Biochemist: The target is a bacterial SinR family protein, possibly a single domain of it: MTTYIVGYDLTRKDGHDYTNLIDALKGFPNWWHCLDSTWIIISNQTSVEIRDALMTHMHKDDRLLVAQHTGSAAWFGFNDNCSDWLRKNL

The starting binder is a nanobody, numbered sequentially along its chain: QVKLEESGGGLVQAGGSLRLSCAASERIDKRATRAWFRQAPGAEREFVAVIGWRGKITYYADSVKGRFTISRDNAKVTVYLQMNNLKREDTAVYFCAVSDSNMSPIDPKFSDYWGQGTQVTVSS

Modelled complex:
């Protein structure tokens, strides 16, 4: 299992449905979404496989980054459950 | 207020099969993640399987991979666990769970709603 930081900019707001993107993100074995546009996911897939799976639910003008987390993290301002998840999984 | 009701448990011989069901008493957010956990006597509740709302993405604990299949019927607001080639170590109370939180329900701490459980006993 590998931990990834996933960030996006979604450029469509009126009439565009990103429900499929959100469902794809929630379909990974373990995930965290305590930021507006940043997720942490845990998966056996590679960063390329994750990017390819997610981008099929995105518009051509949207932006996506998938980066492997490698062991150093710090955070501020999250509630207890969000922080506990980070402590356990990062 | 969501109530979850598991059914389909019982006594089965090793190598046999069972199908568990978990129905919700009322509509839940169709995007909610559905999961199965189990708890053997004297053990902590452990993850078994999870399914996303579209049914395309599933994840299984290593101990059940290849033998168990999770599925869902959104029209009936029901999730299923098909358990094949059952082993004595599969004996447990099986719980279904729903999470509508900001985190995956794979850790039971982060699940919002639980069923009361159904007993599965695998003999000989």
């Amino acid at each position: 299992m590998t931990t990834y930081i996933v960030g996006y900019d979604l450029t469509r707001k009126d009439g565009h449905d990103y429900t499929n993107l959100i469902d794809a993100l929630k379909g990974f074995p373990n995930w965290w979404h305590c930021l507006d546009s940043t997720w942490i996911i845990i998966s056996n897939q590679t960063s390329v496989e994750i990017r390819d799976a997610l981008m099929t639910h995105m518009h051509k003008d949207d932006r996506l980054l998938v980066a492997q987390h490698t062991g150093s993290a710090a955070w501020f301002g999250f509630n207890d459950n969000c922080s506990d998840w980070l402590r356990k999984n990062l | 207020q969501v109530k979850l009701e598991e059914s389909g448990g019982g006594l089965v011989q090793a190598g046999g099969s069972l199908r568990l069901s978990c129905a919700a008493s009322e509509r839940i957010d169709k995007r909610a993640t559905r999961a199965w956990f189990r708890q053997a006597p004297g053990a902590e509740r452990e993850f078994v399987a999870v399914i996303g709302w579209r049914g395309k993405i599933t994840y299984y604990a290593d101990s059940v991979k290849g033998r168990f299949t999770i599925s869902r019927d959104n029209a009936k607001v029901t999730v299923y666990l098909q358990m094949n080639n059952l082993k004595r170590e599969d004996t447990a109370v099986y719980f279904c769970a729903v999470s509508d939180s900001n985190m995956s329900p794979i850790d039971p701490k982060f699940s919002d709603y639980w069923g009361q459980g159904t007993q599965v006993t695998v003999s000989s």

How does it sit?

Structural biologist: All structures and binding effects here are computed predictions, not laboratory measurements. The binder's CDR3 runs along a target strand, with N102 and S104 making backbone hydrogen bonds to the target's H33 and W31. Binder M103 and F110 rest against target W85, while binder D107 and K109 form salt bridges with target K88 and D84. CDR2 lies along the target helix spanning T19 to G27.

Biochemist: What does R54Y do in CDR2?

Structural biologist: The arginine hydrogen-bonds to target N20 and rests on D23. Predicted binding is essentially unchanged, so we keep the starting sequence as the working design. Tyrosine finds no lasting contact, suggesting that the arginine contributes little.

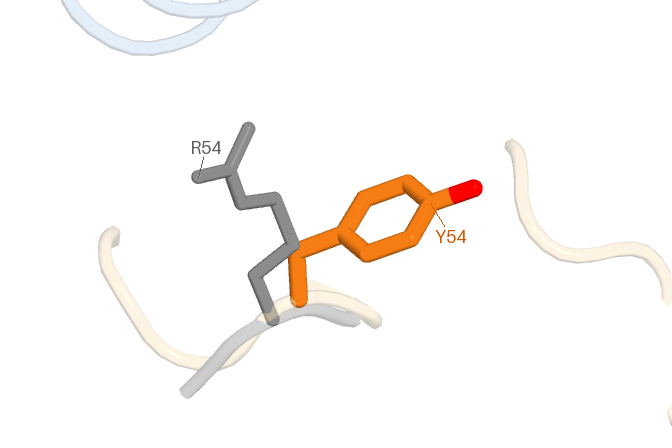
R54Y, with the old binder overlaid on the new pose, the old side chain gray and the new orange; target residues, blue in close-ups, are too distant to appear. Dashes in these pictures mark polar contacts in a single prediction; the discussion ignores those that don't recur across predictions.

Biochemist: And S101G, in CDR3?

Structural biologist: The serine only grazes target W31. The mutation is expected to enhance affinity and joins the working design. Glycine just brushes target K26 and W31, so contacts don't explain the gain; its backbone freedom may help the loop settle.

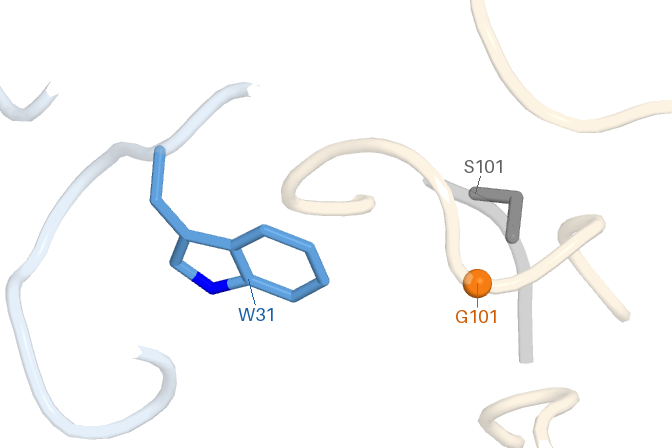
S101G beside target W31.

Biochemist: What about R54Y+D107P+F110L?

Structural biologist: In the working design, R54 touches target T19 and pairs with D23, D107 pairs with K88, and F110 lies on D84 and W85. Predicted binding is greatly reduced, with no reliable pose. Since R54Y was tolerated earlier, suspicion falls on the CDR3 mutations, which remove a charge and an aromatic ring.

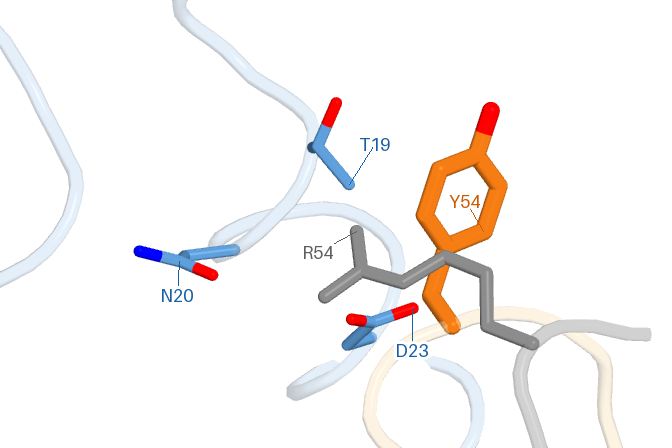
R54Y near target T19, N20 and D23, with the variant overlaid on the earlier pose.

Biochemist: Does S99E change anything?

Structural biologist: S99 has no stable contact with the target. Affinity is predicted to stay about the same, and the mutation is left out. Glutamate reaches target W31 and forms a salt bridge with K26, but the cost of shedding water may offset that attraction.

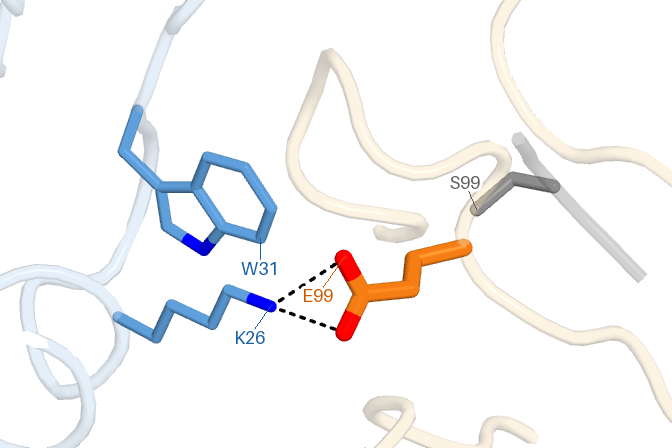
S99E with target K26 and W31.

Biochemist: How does R31F+S104R+D107W fare?

Structural biologist: Binder R31, in CDR1, skims target K26, and D107 pairs with K88. S104 nestles against target N30 and W31, hydrogen-bonding to the backbones of P29 and W31. The combination is computed to be strongly unfavorable, and no convincing complex emerges. Crowding at 104 or the lost salt bridge could be responsible, but the effects can't be separated.

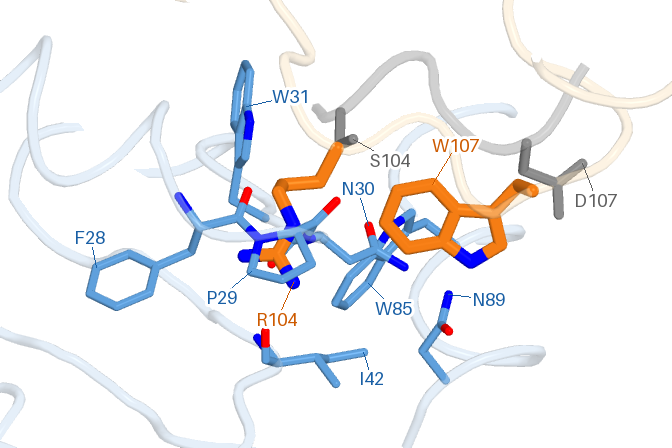
S104R and D107W overlaid on the earlier pose, near target residues including P29, N30, W31 and W85.

Biochemist: And S104N+D112S?

Structural biologist: S104 holds the target's P29 to W31 stretch, while D112 hardly reaches target N81. This pair is expected to reduce affinity sharply, leaving the pose uncertain. Asparagine is polar but bulkier than serine and may not fit, though D112S could contribute.

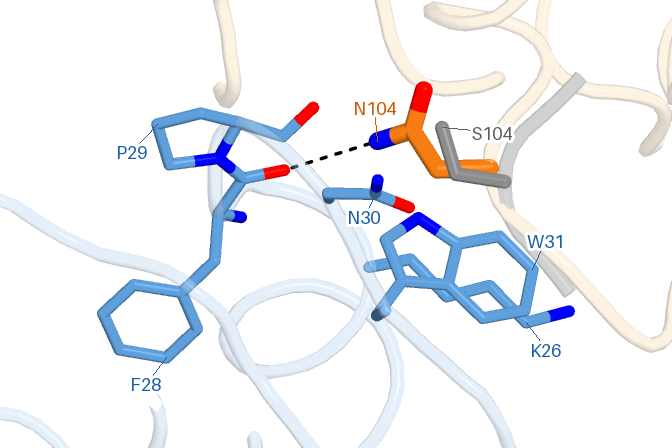
S104N near target P29, N30 and W31.

Biochemist: What happens with R54T?

Structural biologist: It replaces the arginine that touches target T19 and pairs with D23. The predicted effect is neutral, so the working design stands. Threonine sits against D23 and hydrogen-bonds to it through both side chain and backbone, apparently an even trade for the salt bridge.

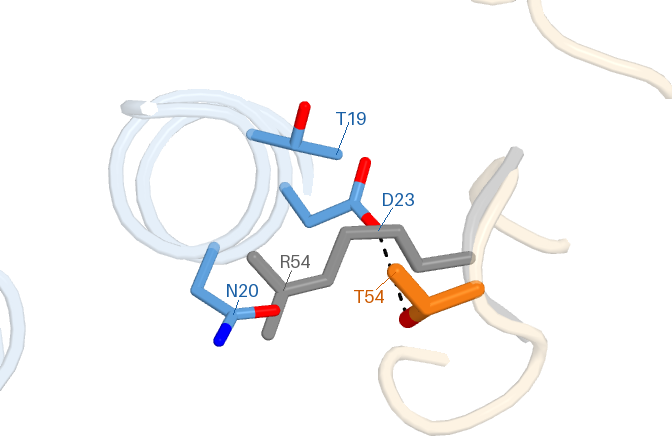
R54T near target T19, N20 and D23, with the old binder overlaid on the new pose.

Biochemist: Now G101E+S104V?

Structural biologist: G101 lightly touches target K26 and W31, and S104 bonds to the backbones of P29 and W31. Predicted binding falls steeply, without a trustworthy pose. Valine lacks serine's hydroxyl, and glutamate restricts a backbone that glycine left flexible; either could matter.

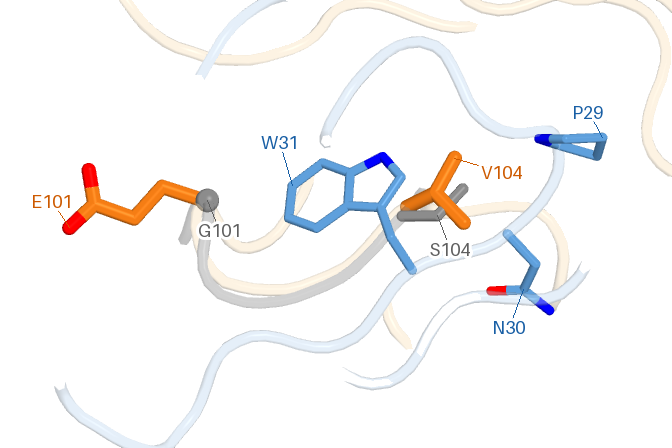
G101E and S104V with target P29, N30 and W31.

Biochemist: What about S104T by itself?

Structural biologist: The serine lies against target N30 and W31 and bonds to P29's backbone. This substitution is computed to be highly unfavorable, and the binder can't be placed reliably. Threonine keeps the hydroxyl and adds just a methyl, so the site probably has no room to spare. That would fit the arginine, asparagine and valine variants too.

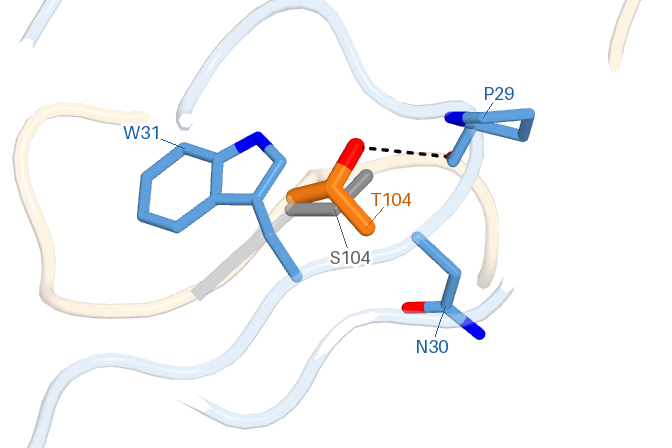
S104T beside target P29, N30 and W31.

Biochemist: And F110L alone?

Structural biologist: The phenylalanine covers target D84 and W85. Leucine is expected to reduce affinity drastically, again with no dependable pose. It is still hydrophobic, so what's missing is probably the broad, flat ring against the tryptophan. This mutation could account for the earlier R54Y+D107P+F110L result on its own.

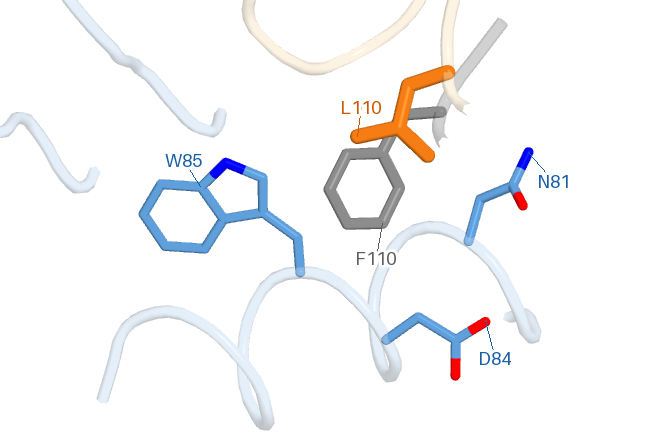
F110L beside target N81, D84 and W85.

Biochemist: What does M103V do?

Structural biologist: The methionine lies against target N81, C82 and W85. Predicted binding is improved, and valine enters the working design. It sits against target W32 and W85, while neighboring binder N102 gains contact with C82. A compact, branched side chain may fit between the tryptophans better and favor an extended backbone.

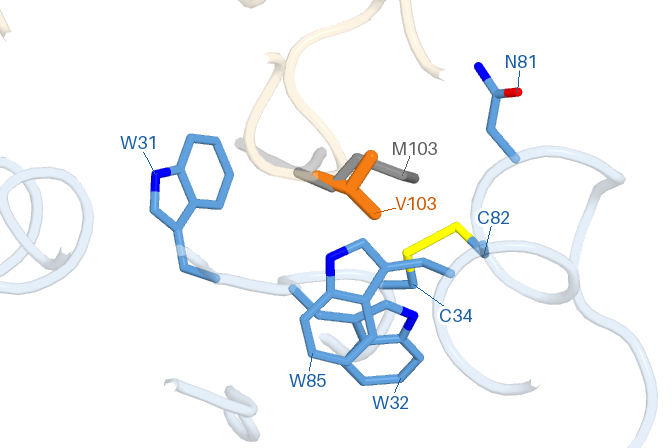
M103V among target residues including W32, C82 and W85.

Biochemist: And next door, N102K?

Structural biologist: N102 makes a backbone hydrogen bond with target H33 and touches C34 and C82. Predicted affinity barely moves, so asparagine stays. Lysine keeps the H33 bond and C82 contact, suggesting that this position works mainly through its backbone.

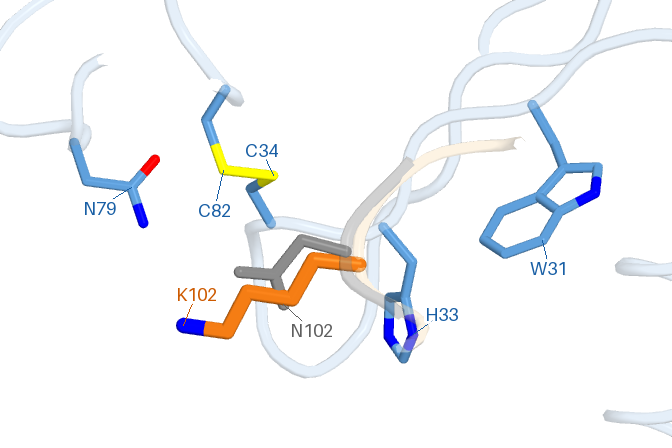
N102K near target H33, C34 and C82.

Biochemist: How about D100N?

Structural biologist: The aspartate only skirts target N79 and N81. Removing its charge leaves predicted binding much as it was, and we don't carry it forward. Asparagine makes no persistent contact, consistent with a peripheral position.

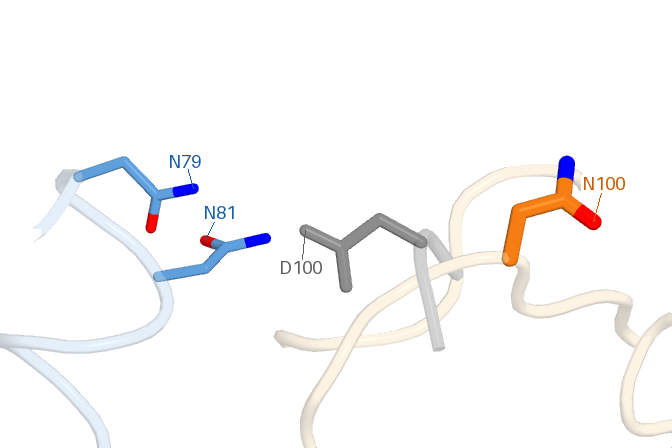
D100N near target N79 and N81.

Biochemist: What comes of G52T+R54T+S99E?

Structural biologist: G52 and S99 have no firm hold on the target, while R54 touches T19 and pairs with D23. The trio is computed to be favorable and becomes part of the working design. Both threonines hydrogen-bond to target D23, as does the backbone of binder W53, and E99 pairs with target K26. R54T and S99E were each neutral earlier, so the gain may come from G52T or from the combination.

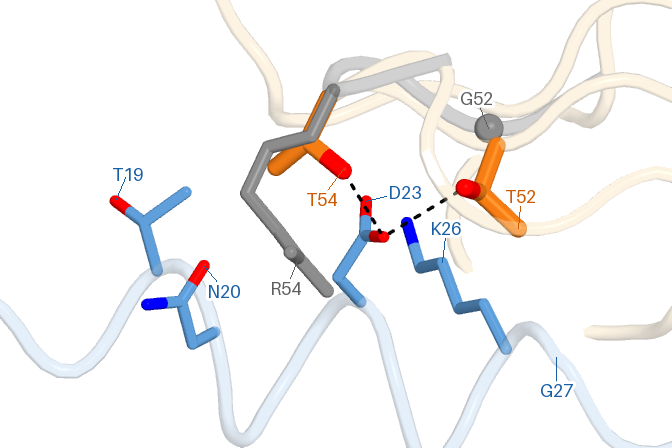
G52T and R54T around target D23 and K26, with the old binder overlaid on the new pose.

Biochemist: And I106F?

Structural biologist: The isoleucine rests on target P29 and N30. Predicted binding is severely reduced. Phenylalanine touches those same residues, so the contacts offer little explanation; perhaps the larger ring strains the loop around S104.

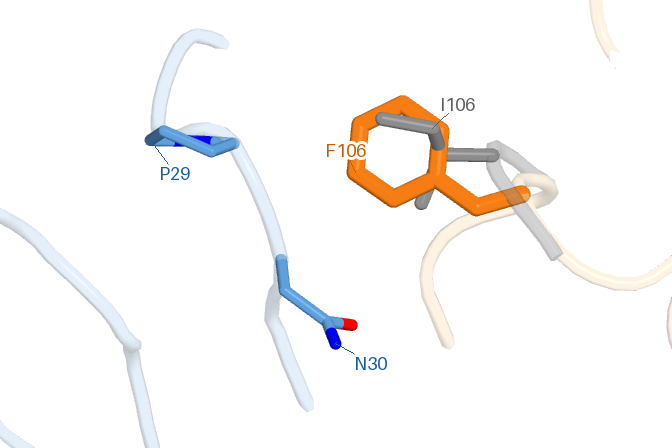
I106F against target P29 and N30.

Biochemist: What about I57Y+N102K?

Structural biologist: I57 touches target G27. N102 hydrogen-bonds to target H33 and N79 and lies against C34 and C82. Together the mutations are expected to enhance affinity, and the working design takes both. Tyrosine spreads over target D23, A24 and G27, where small side chains leave room for a ring. Lysine retains the backbone bond to H33, and binder K109 gains a salt bridge with target D84. N102K was neutral earlier, which points toward the tyrosine without isolating it.

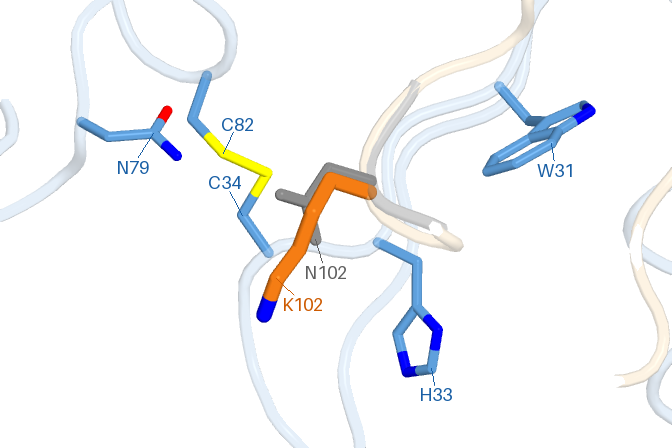
N102K with target residues including H33, C34, N79 and C82.

Biochemist: What does F110Y do?

Structural biologist: F110 now lies across target N81, D84 and W85. Predicted binding is about unchanged, so phenylalanine remains. Tyrosine preserves those contacts and adds hydrogen bonds to D84 and W85's backbone. Taken with the leucine result, this suggests that the ring is what counts.

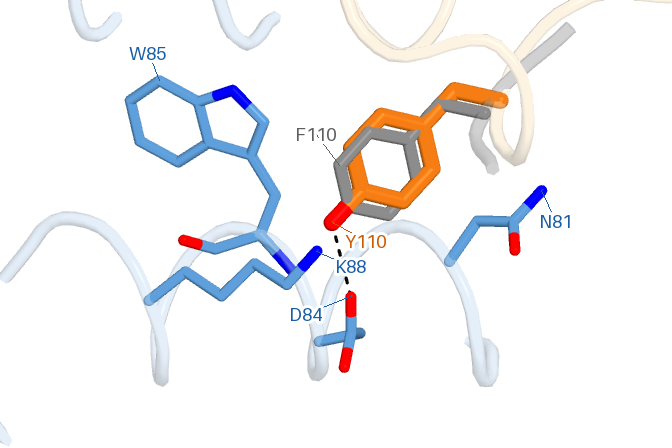
F110Y with target N81, D84, W85 and K88.

Biochemist: Which design comes out best overall?

Structural biologist: The one carrying G52T+R54T+I57Y+S99E+S101G+N102K+M103V. Its predicted binding is greatly improved over the start, and its interface is modelled with confidence.

Its sequence is: QVKLEESGGGLVQAGGSLRLSCAASERIDKRATRAWFRQAPGAEREFVAVITWTGKYTYYADSVKGRFTISRDNAKVTVYLQMNNLKREDTAVYFCAVEDGKVSPIDPKFSDYWGQGTQVTVSS

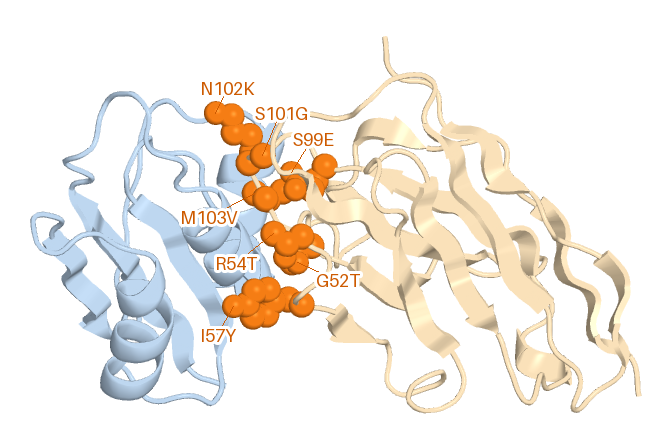
The final complex, with the target pale blue, the binder pale orange and the mutated side chains as orange spheres.

Biochemist: So what does this target want from a binder?

Structural biologist: The predictions favor a closely fitted CDR3 whose backbone at 102 and 104 pairs with target H33 and W31. They favor serine at 104, glycine at 101, compact valine at 103 against target W32 and W85, isoleucine at 106, and an aromatic ring at 110 over W85. Binder D107 and K109 complement target K88 and D84, though neither is varied alone.

Along the target's T19 to G27 helix, the favored combination has threonines at 52 and 54 around D23, tyrosine at 57 over A24 and G27, and glutamate at 99 facing K26. Binder positions 54, 100 and 102 appear fairly forgiving.

The predictions argue against enlarging 104, putting phenylalanine at 106, or swapping the ring at 110 for leucine. An extra hydrogen bond or salt bridge need not improve predicted affinity; the fit of CDR3 seems to matter more.